The target is an alpha/beta hydrolase fold family protein from Mycobacteriaceae.

Target sequence: MREHASTDRPPAVVGASLGGMTVLGTHLLAPADLWGAVVLVDITPRMEFHGARRVVSFMAAHPDGFSTLDDAADVIAEYNRHRTRPKNPDGLRKVLRQRDDGRWIWRWDPAFITSNFQFLQGDPATGAEKFDAISELLVEGARRVQAPTLLVRGVLSDVTSQQSVDEFLKVVPHAQAVDVSGTGHMVAGDDNDAFTAAVAGFLDRTISTSA

Starting minibinder sequence: DEDLALFERAGLFEPFFGPNDFVLAPPADVESEEVIVRAPDGRPVRRIRWDAYGYRFTTYIVEVDGLITSVTVVRRR

In silico complex, binder last:
Amino acid sequence: MREHASTDRPPAVVGASLGGMTVLGTHLLAPADLWGAVVLVDITPRMEFHGARRVVSFMAAHPDGFSTLDDAADVIAEYNRHRTRPKNPDGLRKVLRQRDDGRWIWRWDPAFITSNFQFLQGDPATGAEKFDAISELLVEGARRVQAPTLLVRGVLSDVTSQQSVDEFLKVVPHAQAVDVSGTGHMVAGDDNDAFTAAVAGFLDRTISTSA
Amino acid sequence: DEDLALFERAGLFEPFFGPNDFVLAPPADVESEEVIVRAPDGRPVRRIRWDAYGYRFTTYIVEVDGLITSVTVVRRR
């Protein structure tokens, strides 16, 4: 039954952090009308260089994981200095999973981060040049976006800034941008539901009204 | 799976950055469906699907050229 709506309308696509780079990149390869809406979560085509270095270092660290969730919580708290360390570690399951041997490992692959983003961890001048080249590709991808577009930013993020959002809105003038207060960049166990609610609210305003 | 046909047309299965999408996994207290589906070229794709706010969220996790890529699509229920 719900399939009738699915077959008649292209879906919204959502990319968060590195997934947002993928979503922008698909616009370099494909017709502009494949998506019914585009949502970017805490990423802009041109990100803040030092914030990108910091998140990559965080994601690449501890490739063998942790003995306990408390050990992981300490590492996350150091990365997210703007937030109070959670008393309940259940939120950490958004970014960690338990391996069969009992260790807690990241849900992303630190080896992938190291092998693909090591240019951010080396000499800053060299890293900035490659970062800028990648940014130019993402800006071109963004320029091709025709679908209704939402950018959702964590107010405390250092990967995005008001400036990087303003630059994005110049490239994609039909886009909307919203801030989620009390949260930084998505990879560190921030409130998943606040971003999901923002996506749904945008679609209600955009797809339901236009249908 | 019509989402996977869209991904093929969009070039998602071509090597590009290889990102991992962390924001759109189902919360632990929300029922979700996880299955393996096949892309048009036969490669396995992990599909995680849940409902929230009147929408169906579907996260696809696939290996592209040795790297993990994930993207979420959202359709009205």

All structures and changes in binding described here are computational predictions, not measurements.

## Variant 1

Glu2Tyr + Ala25His + Thr69Leu makes a far poorer predicted binder than the starting design, which remains the template. No reliable pose emerges. Of the replaced residues, only Ala25 has a substantial contact, a backbone hydrogen bond to the target's Asn192. A bulky histidine might disturb this loop, but the three swaps cannot be separated.

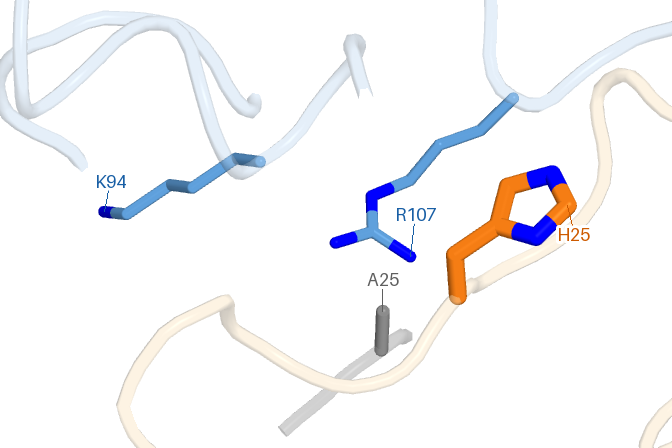
Ala25His near target Lys94 and Arg107, with the old side chain gray, the new one orange and target residues blue. Here and below, any dashes link polar atoms that lie close in one sampled model; the text goes by what most predictions agree on, which may be fewer bonds.

## Variant 2

With Val23Arg + Tyr55Ala + Arg77Gln, the modelled interface deteriorates severely, and the binder cannot be placed with confidence. The template's Tyr55 lies against target Ala200, Leu203 and Asp204 and hydrogen-bonds to the last. Alanine offers neither ring nor hydroxyl, a plausible cost, although burdening the loop at Val23 with a long, charged side chain may also matter.

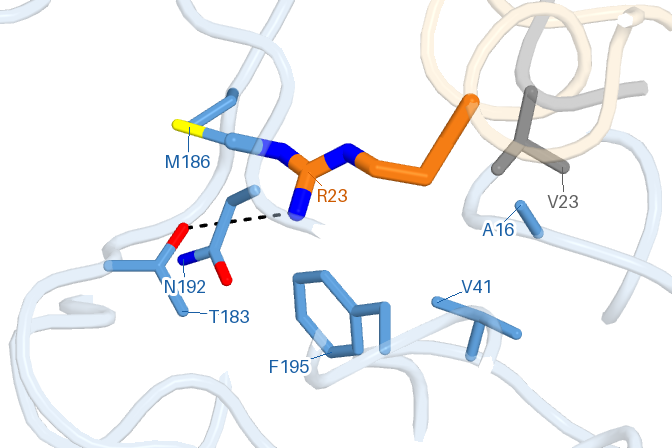
Val23Arg among target Ala16, Val41, Met186, Asn192 and Phe195.

## Variant 3

Phe16Gln + Ser70Arg comes out level in the prediction, so the template stays. Glutamine gives up the ring's contact with target Gly25, while the new arginine rests against target Arg107 and hydrogen-bonds to its backbone. Loss and gain may cancel, or both may be minor.

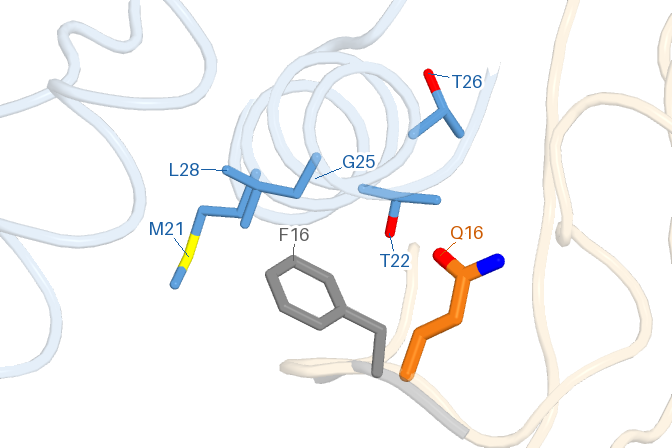
Phe16Gln beside target Met21, Thr22, Gly25, Thr26 and Leu28.

## Variant 4

Leu6Phe + Pro15Val is a better predicted binder and becomes the template. In the binder's helix, phenylalanine keeps leucine's contacts with target Pro11 and Leu34 and also reaches Trp35. In the following loop, valine meets target Thr22, Gly25 and Leu29, where proline had no steady partner. Both swaps extend nonpolar contact, so either could supply the gain.

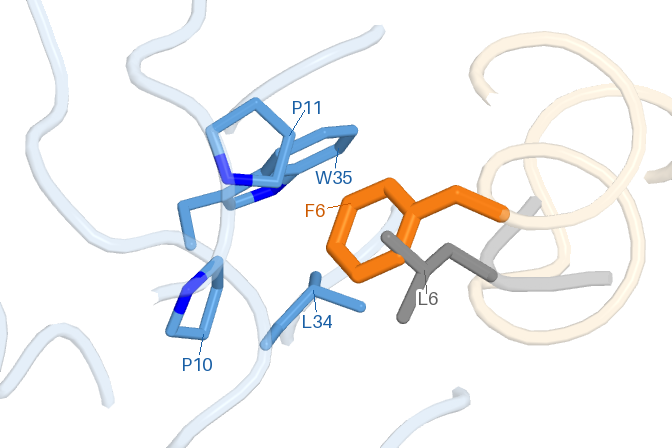
Leu6Phe with target Pro10, Pro11, Leu34 and Trp35.

## Variant 5

Phe22Tyr + Phe57Trp falls far behind in the prediction, with no trustworthy pose. In the current template, Phe22 nestles among target Ala16, Val41 and Phe195, and Phe57 covers target Thr196 and Val199. Both swaps enlarge a ring and add a polar group, but the contacts do not reveal why the pair fares so badly.

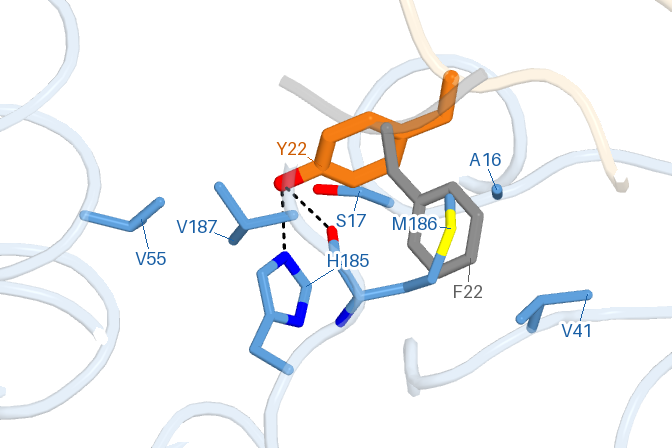
Phe22Tyr near target Ala16, Ser17, Val41, His185 and Met186.

## Variant 6

The modelled interface deteriorates sharply with Glu14Lys + Gly18Ala + Thr72Ile. Locally the swaps look useful: Ala18 touches target Leu18 and Phe117, and Ile72 adds side-chain contact with target Val14 while preserving their backbone pairing. Yet the pose shifts, and the binder's Phe22 leaves target Ala16 and Val41. Glycine may allow a loop shape that alanine strains, though the charge reversal at position 14 is also a candidate.

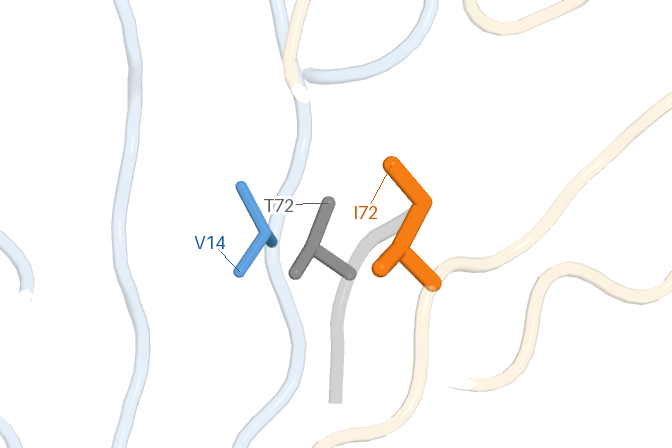
Thr72Ile beside target Val14.

## Variant 7

Phe22Tyr + Phe57His is a much poorer predicted binder. Tyr22 sits against target Met186 and Asn192 instead of the phenylalanine's nonpolar partners, and the smaller, more polar His57 has no lasting contact. The binder's Tyr53 also loses its hydrogen bond to target Asp193. The damage is spread out and cannot be assigned to one swap.

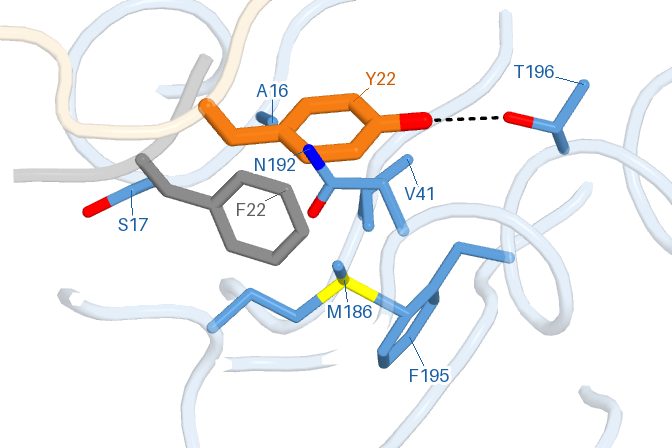
Phe22Tyr with target Ala16, Val41, Met186, Asn192 and Phe195.

## Variant 8

Phe6Met + Phe17Pro + Phe22Tyr comes out ahead in the prediction and is the new template. Flexible Met6 retains the ring's nonpolar partners, and Pro17, replacing a residue with no steady contact, only grazes target Thr22. Tyr22 now lies against target Ala16, Ser17 and Met186 and hydrogen-bonds to Asn192, while the binder's Phe16 gains target Phe117. Since Tyr22 also appears in two much poorer variants, its value seems to depend on context; proline may shape the loop to accommodate it.

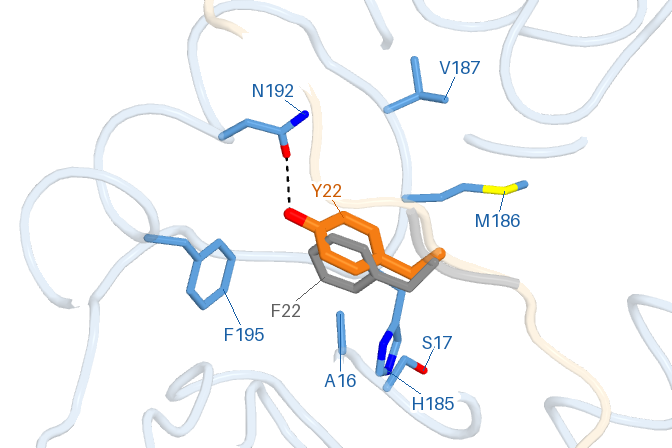
Phe22Tyr with target Ala16, Ser17, His185, Met186 and Asn192.

## Variant 9

Gly11Phe + Val15Phe leaves the design far behind in the prediction. Phe11 finds no stable partner, and Phe15 merely brushes target Leu18 and Phe117, whereas valine sat against target Gly25 and Thr26. The binder moves, and its Phe16 and Pro19 lose target Phe117. The two rings together are probably too bulky for the loop's former fit.

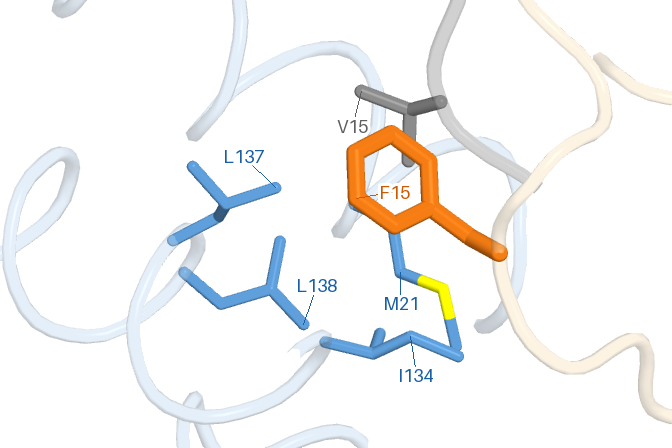
Val15Phe near target Met21, Ile134, Leu137 and Leu138, with the old binder laid onto the new pose.

## Variant 10

The modelled interface holds about steady with Ile48Thr + Phe57Val, and the template is kept. Threonine maintains contact with target Lys94 and adds a hydrogen bond to it. Valine no longer reaches target Thr196 and Val199, and the binder's Tyr53 loses its bond to target Asp193. A ring at position 57 thus appears dispensable here, perhaps because new polar contacts compensate.

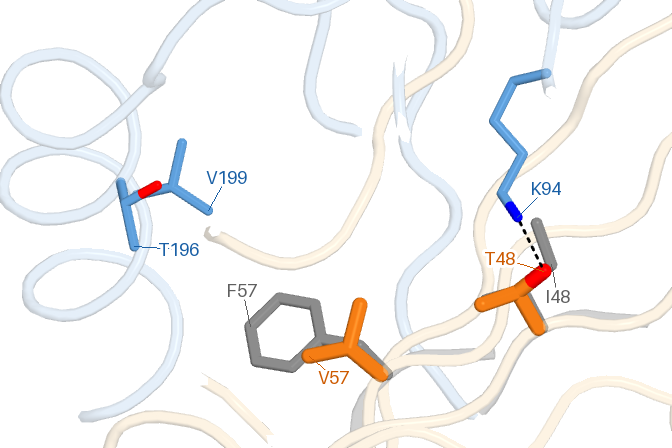
Ile48Thr + Phe57Val with target Lys94, Thr196 and Val199.

## Variant 11

Phe57Tyr + Val74Gln gives a far poorer predicted binder with no dependable pose. The template's Val74 pairs its backbone with target Ala12 and leans on target Leu203. Glutamine is more polar and less suited to a strand than valine, so it may weaken this pairing. Tyrosine's hydroxyl could also sit badly near target Val199.

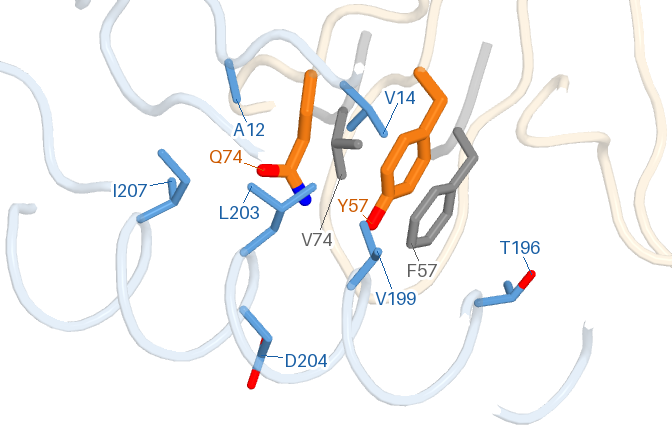
Phe57Tyr + Val74Gln with target Ala12, Val14, Thr196, Val199 and Leu203.

## Variant 12

With Leu12Gln + Tyr53Met, the modelled interface deteriorates greatly. Polar Gln12 abandons leucine's contacts with target Thr22 and Thr26. Met53 still touches target Ala197 and Ala200 but loses Thr196 and, lacking a hydroxyl, the hydrogen bond to Asp193. The pose shifts, plausibly because two separate patches weaken at once.

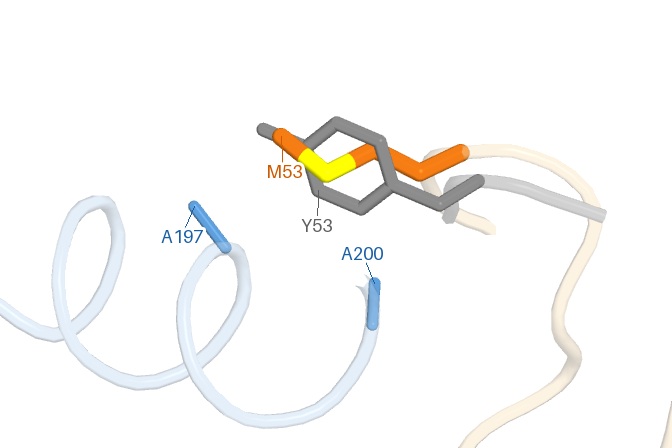
Tyr53Met beside target Ala197 and Ala200, with the old binder laid onto the new pose.

## Variant 13

Gly11Tyr + Tyr22Leu comes out far behind in the prediction. Tyr11 reaches target Leu29, but Leu22 keeps none of the tyrosine's contacts, and the binder shifts, pulling its Val15 off target Gly25 and Thr26. Leucine may be a poor substitute for a flat ring, although this is also another poor variant with an aromatic residue replacing Gly11.

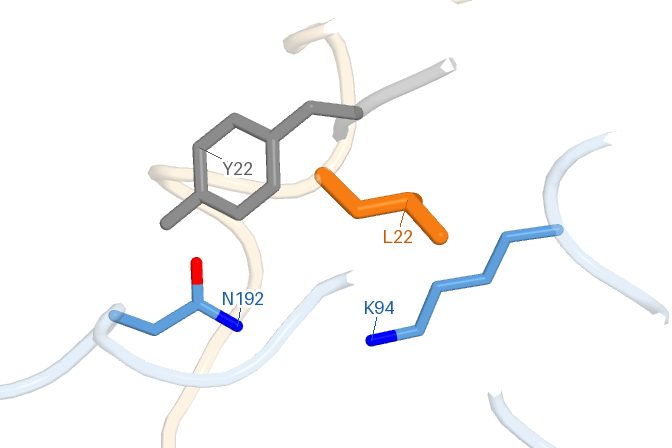
Tyr22Leu near target Lys94 and Asn192, with the old binder laid onto the new pose.

## Variant 14

Val23Leu + Val73Trp is a much poorer predicted binder. Leu23 loosens the contact with target Lys94. Trp73 extends beyond target Pro11 to Val13 and Trp35, but the binder's Phe7 loses that same Trp35, and its Phe16 loses target Phe117. The large indole may displace an existing contact instead of filling empty space.

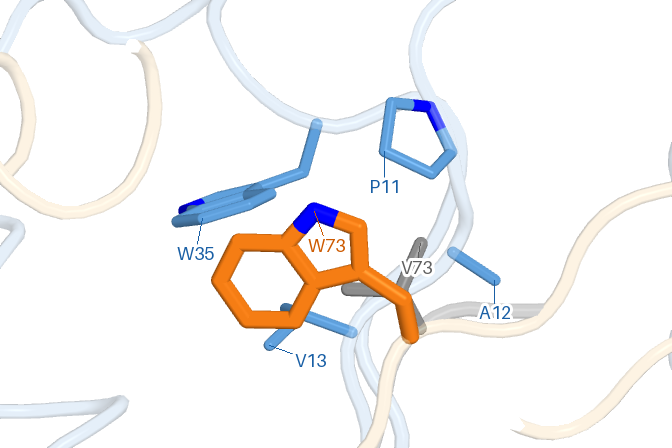
Val73Trp with target Pro11, Ala12, Val13 and Trp35.

## Variant 15

The modelled interface deteriorates with Arg9Gly + Leu12His. Glycine removes the side chain that rested on target Leu34 and may loosen the binder's helix. Histidine, like glutamine earlier, fails to hold target Thr22 and Thr26, and the pose again shifts. The parallel suggests that position 12 prefers a nonpolar side chain.

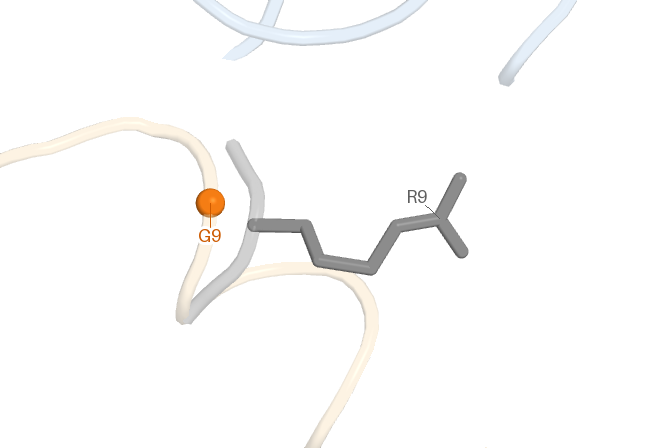
Arg9Gly, with the old binder laid onto the new pose and no target residue close enough to draw.

## Variant 16

With Asn20Ser + Phe57Trp, the modelled interface improves, and this variant becomes the template. Trp57 covers target Thr196 and Val199, as phenylalanine did. The smaller Ser20 leaves target Gly19, while the binder's neighboring Pro19 gains target Ile113 and its Asp21 bonds to the backbone of target Leu18. The gain could come from this reseated loop or from the broader ring. Variant 5 also carried Tyr22 and Trp57, so the rest of the sequence appears to decide whether that pair fits.

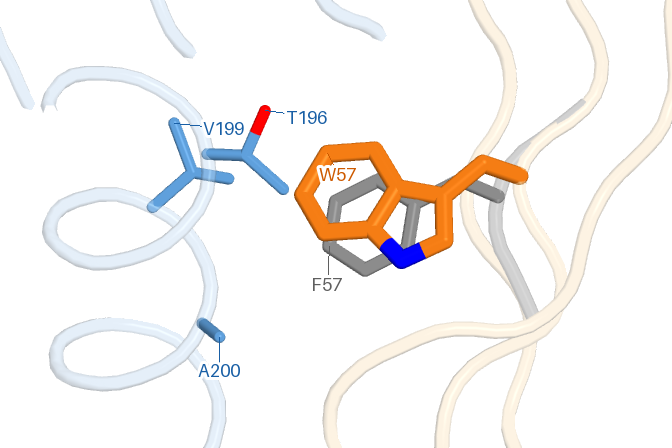
Phe57Trp with target Thr196, Val199 and Ala200.

## Variant 17

Leu24Arg + Leu67Phe + Arg76Asn drops far behind in the prediction. Arg24 forfeits leucine's contact with target Val14 and approaches the like-charged target Arg107. Phe67 fails to keep target Phe112 and Asn116, while position 76 is marginal before and after. Losing both leucine contacts is the likeliest cause.

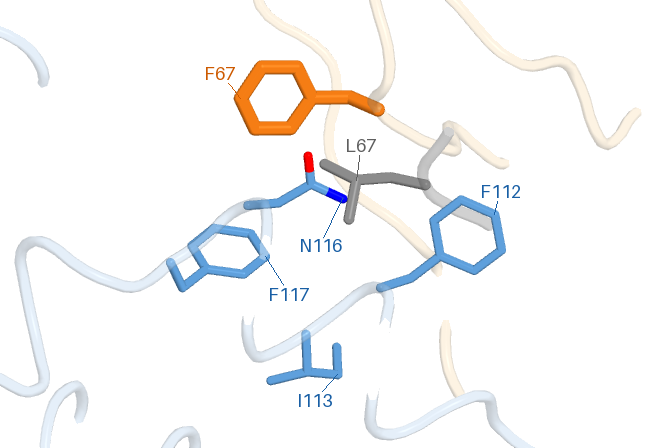
Leu67Phe near target Phe112, Ile113, Asn116 and Phe117.

## What the target asks of a binder

The best design is variant 16, a far better predicted binder than the start, with a confidently modelled interface. It carries Leu6Met + Pro15Val + Phe17Pro + Asn20Ser + Phe22Tyr + Phe57Trp.

Final sequence: DEDLAMFERAGLFEVFPGPSDYVLAPPADVESEEVIVRAPDGRPVRRIRWDAYGYRWTTYIVEVDGLITSVTVVRRR

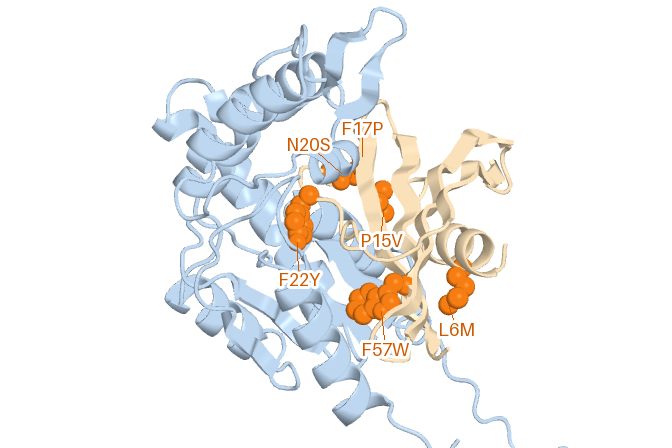
The final complex, with the target pale blue, the binder pale orange and side chains that differ from the start as orange spheres.

The predictions favor a binder strand whose positions 72 and 74 pair with the backbone of target Val14 and Ala12, with compact valines at 73 and 74. They favor nonpolar residues at binder positions 6 and 7 against target Trp35, and aliphatic ones at 12, 15, 24 and 67. In the binder's loop, Pro19 meets target Phe117, Asp21 hydrogen-bonds to target Ser17 and His185, and position 22 suits a ring, with tyrosine depending on its neighbors. Along the target helix bearing Asp193 and Asp204, binder Tyr53 and Tyr55 combine packing with hydrogen bonds, while position 57 accepts phenylalanine, tryptophan or valine in the right setting.

Because every swap came with others, the cautions are inferences. The predictions disfavor rings at binder position 11, extra bulk at 15 and 73, and polar replacements at 12, 24 and 74. Above all, they disfavor new contacts that come at the cost of the loop's existing fit.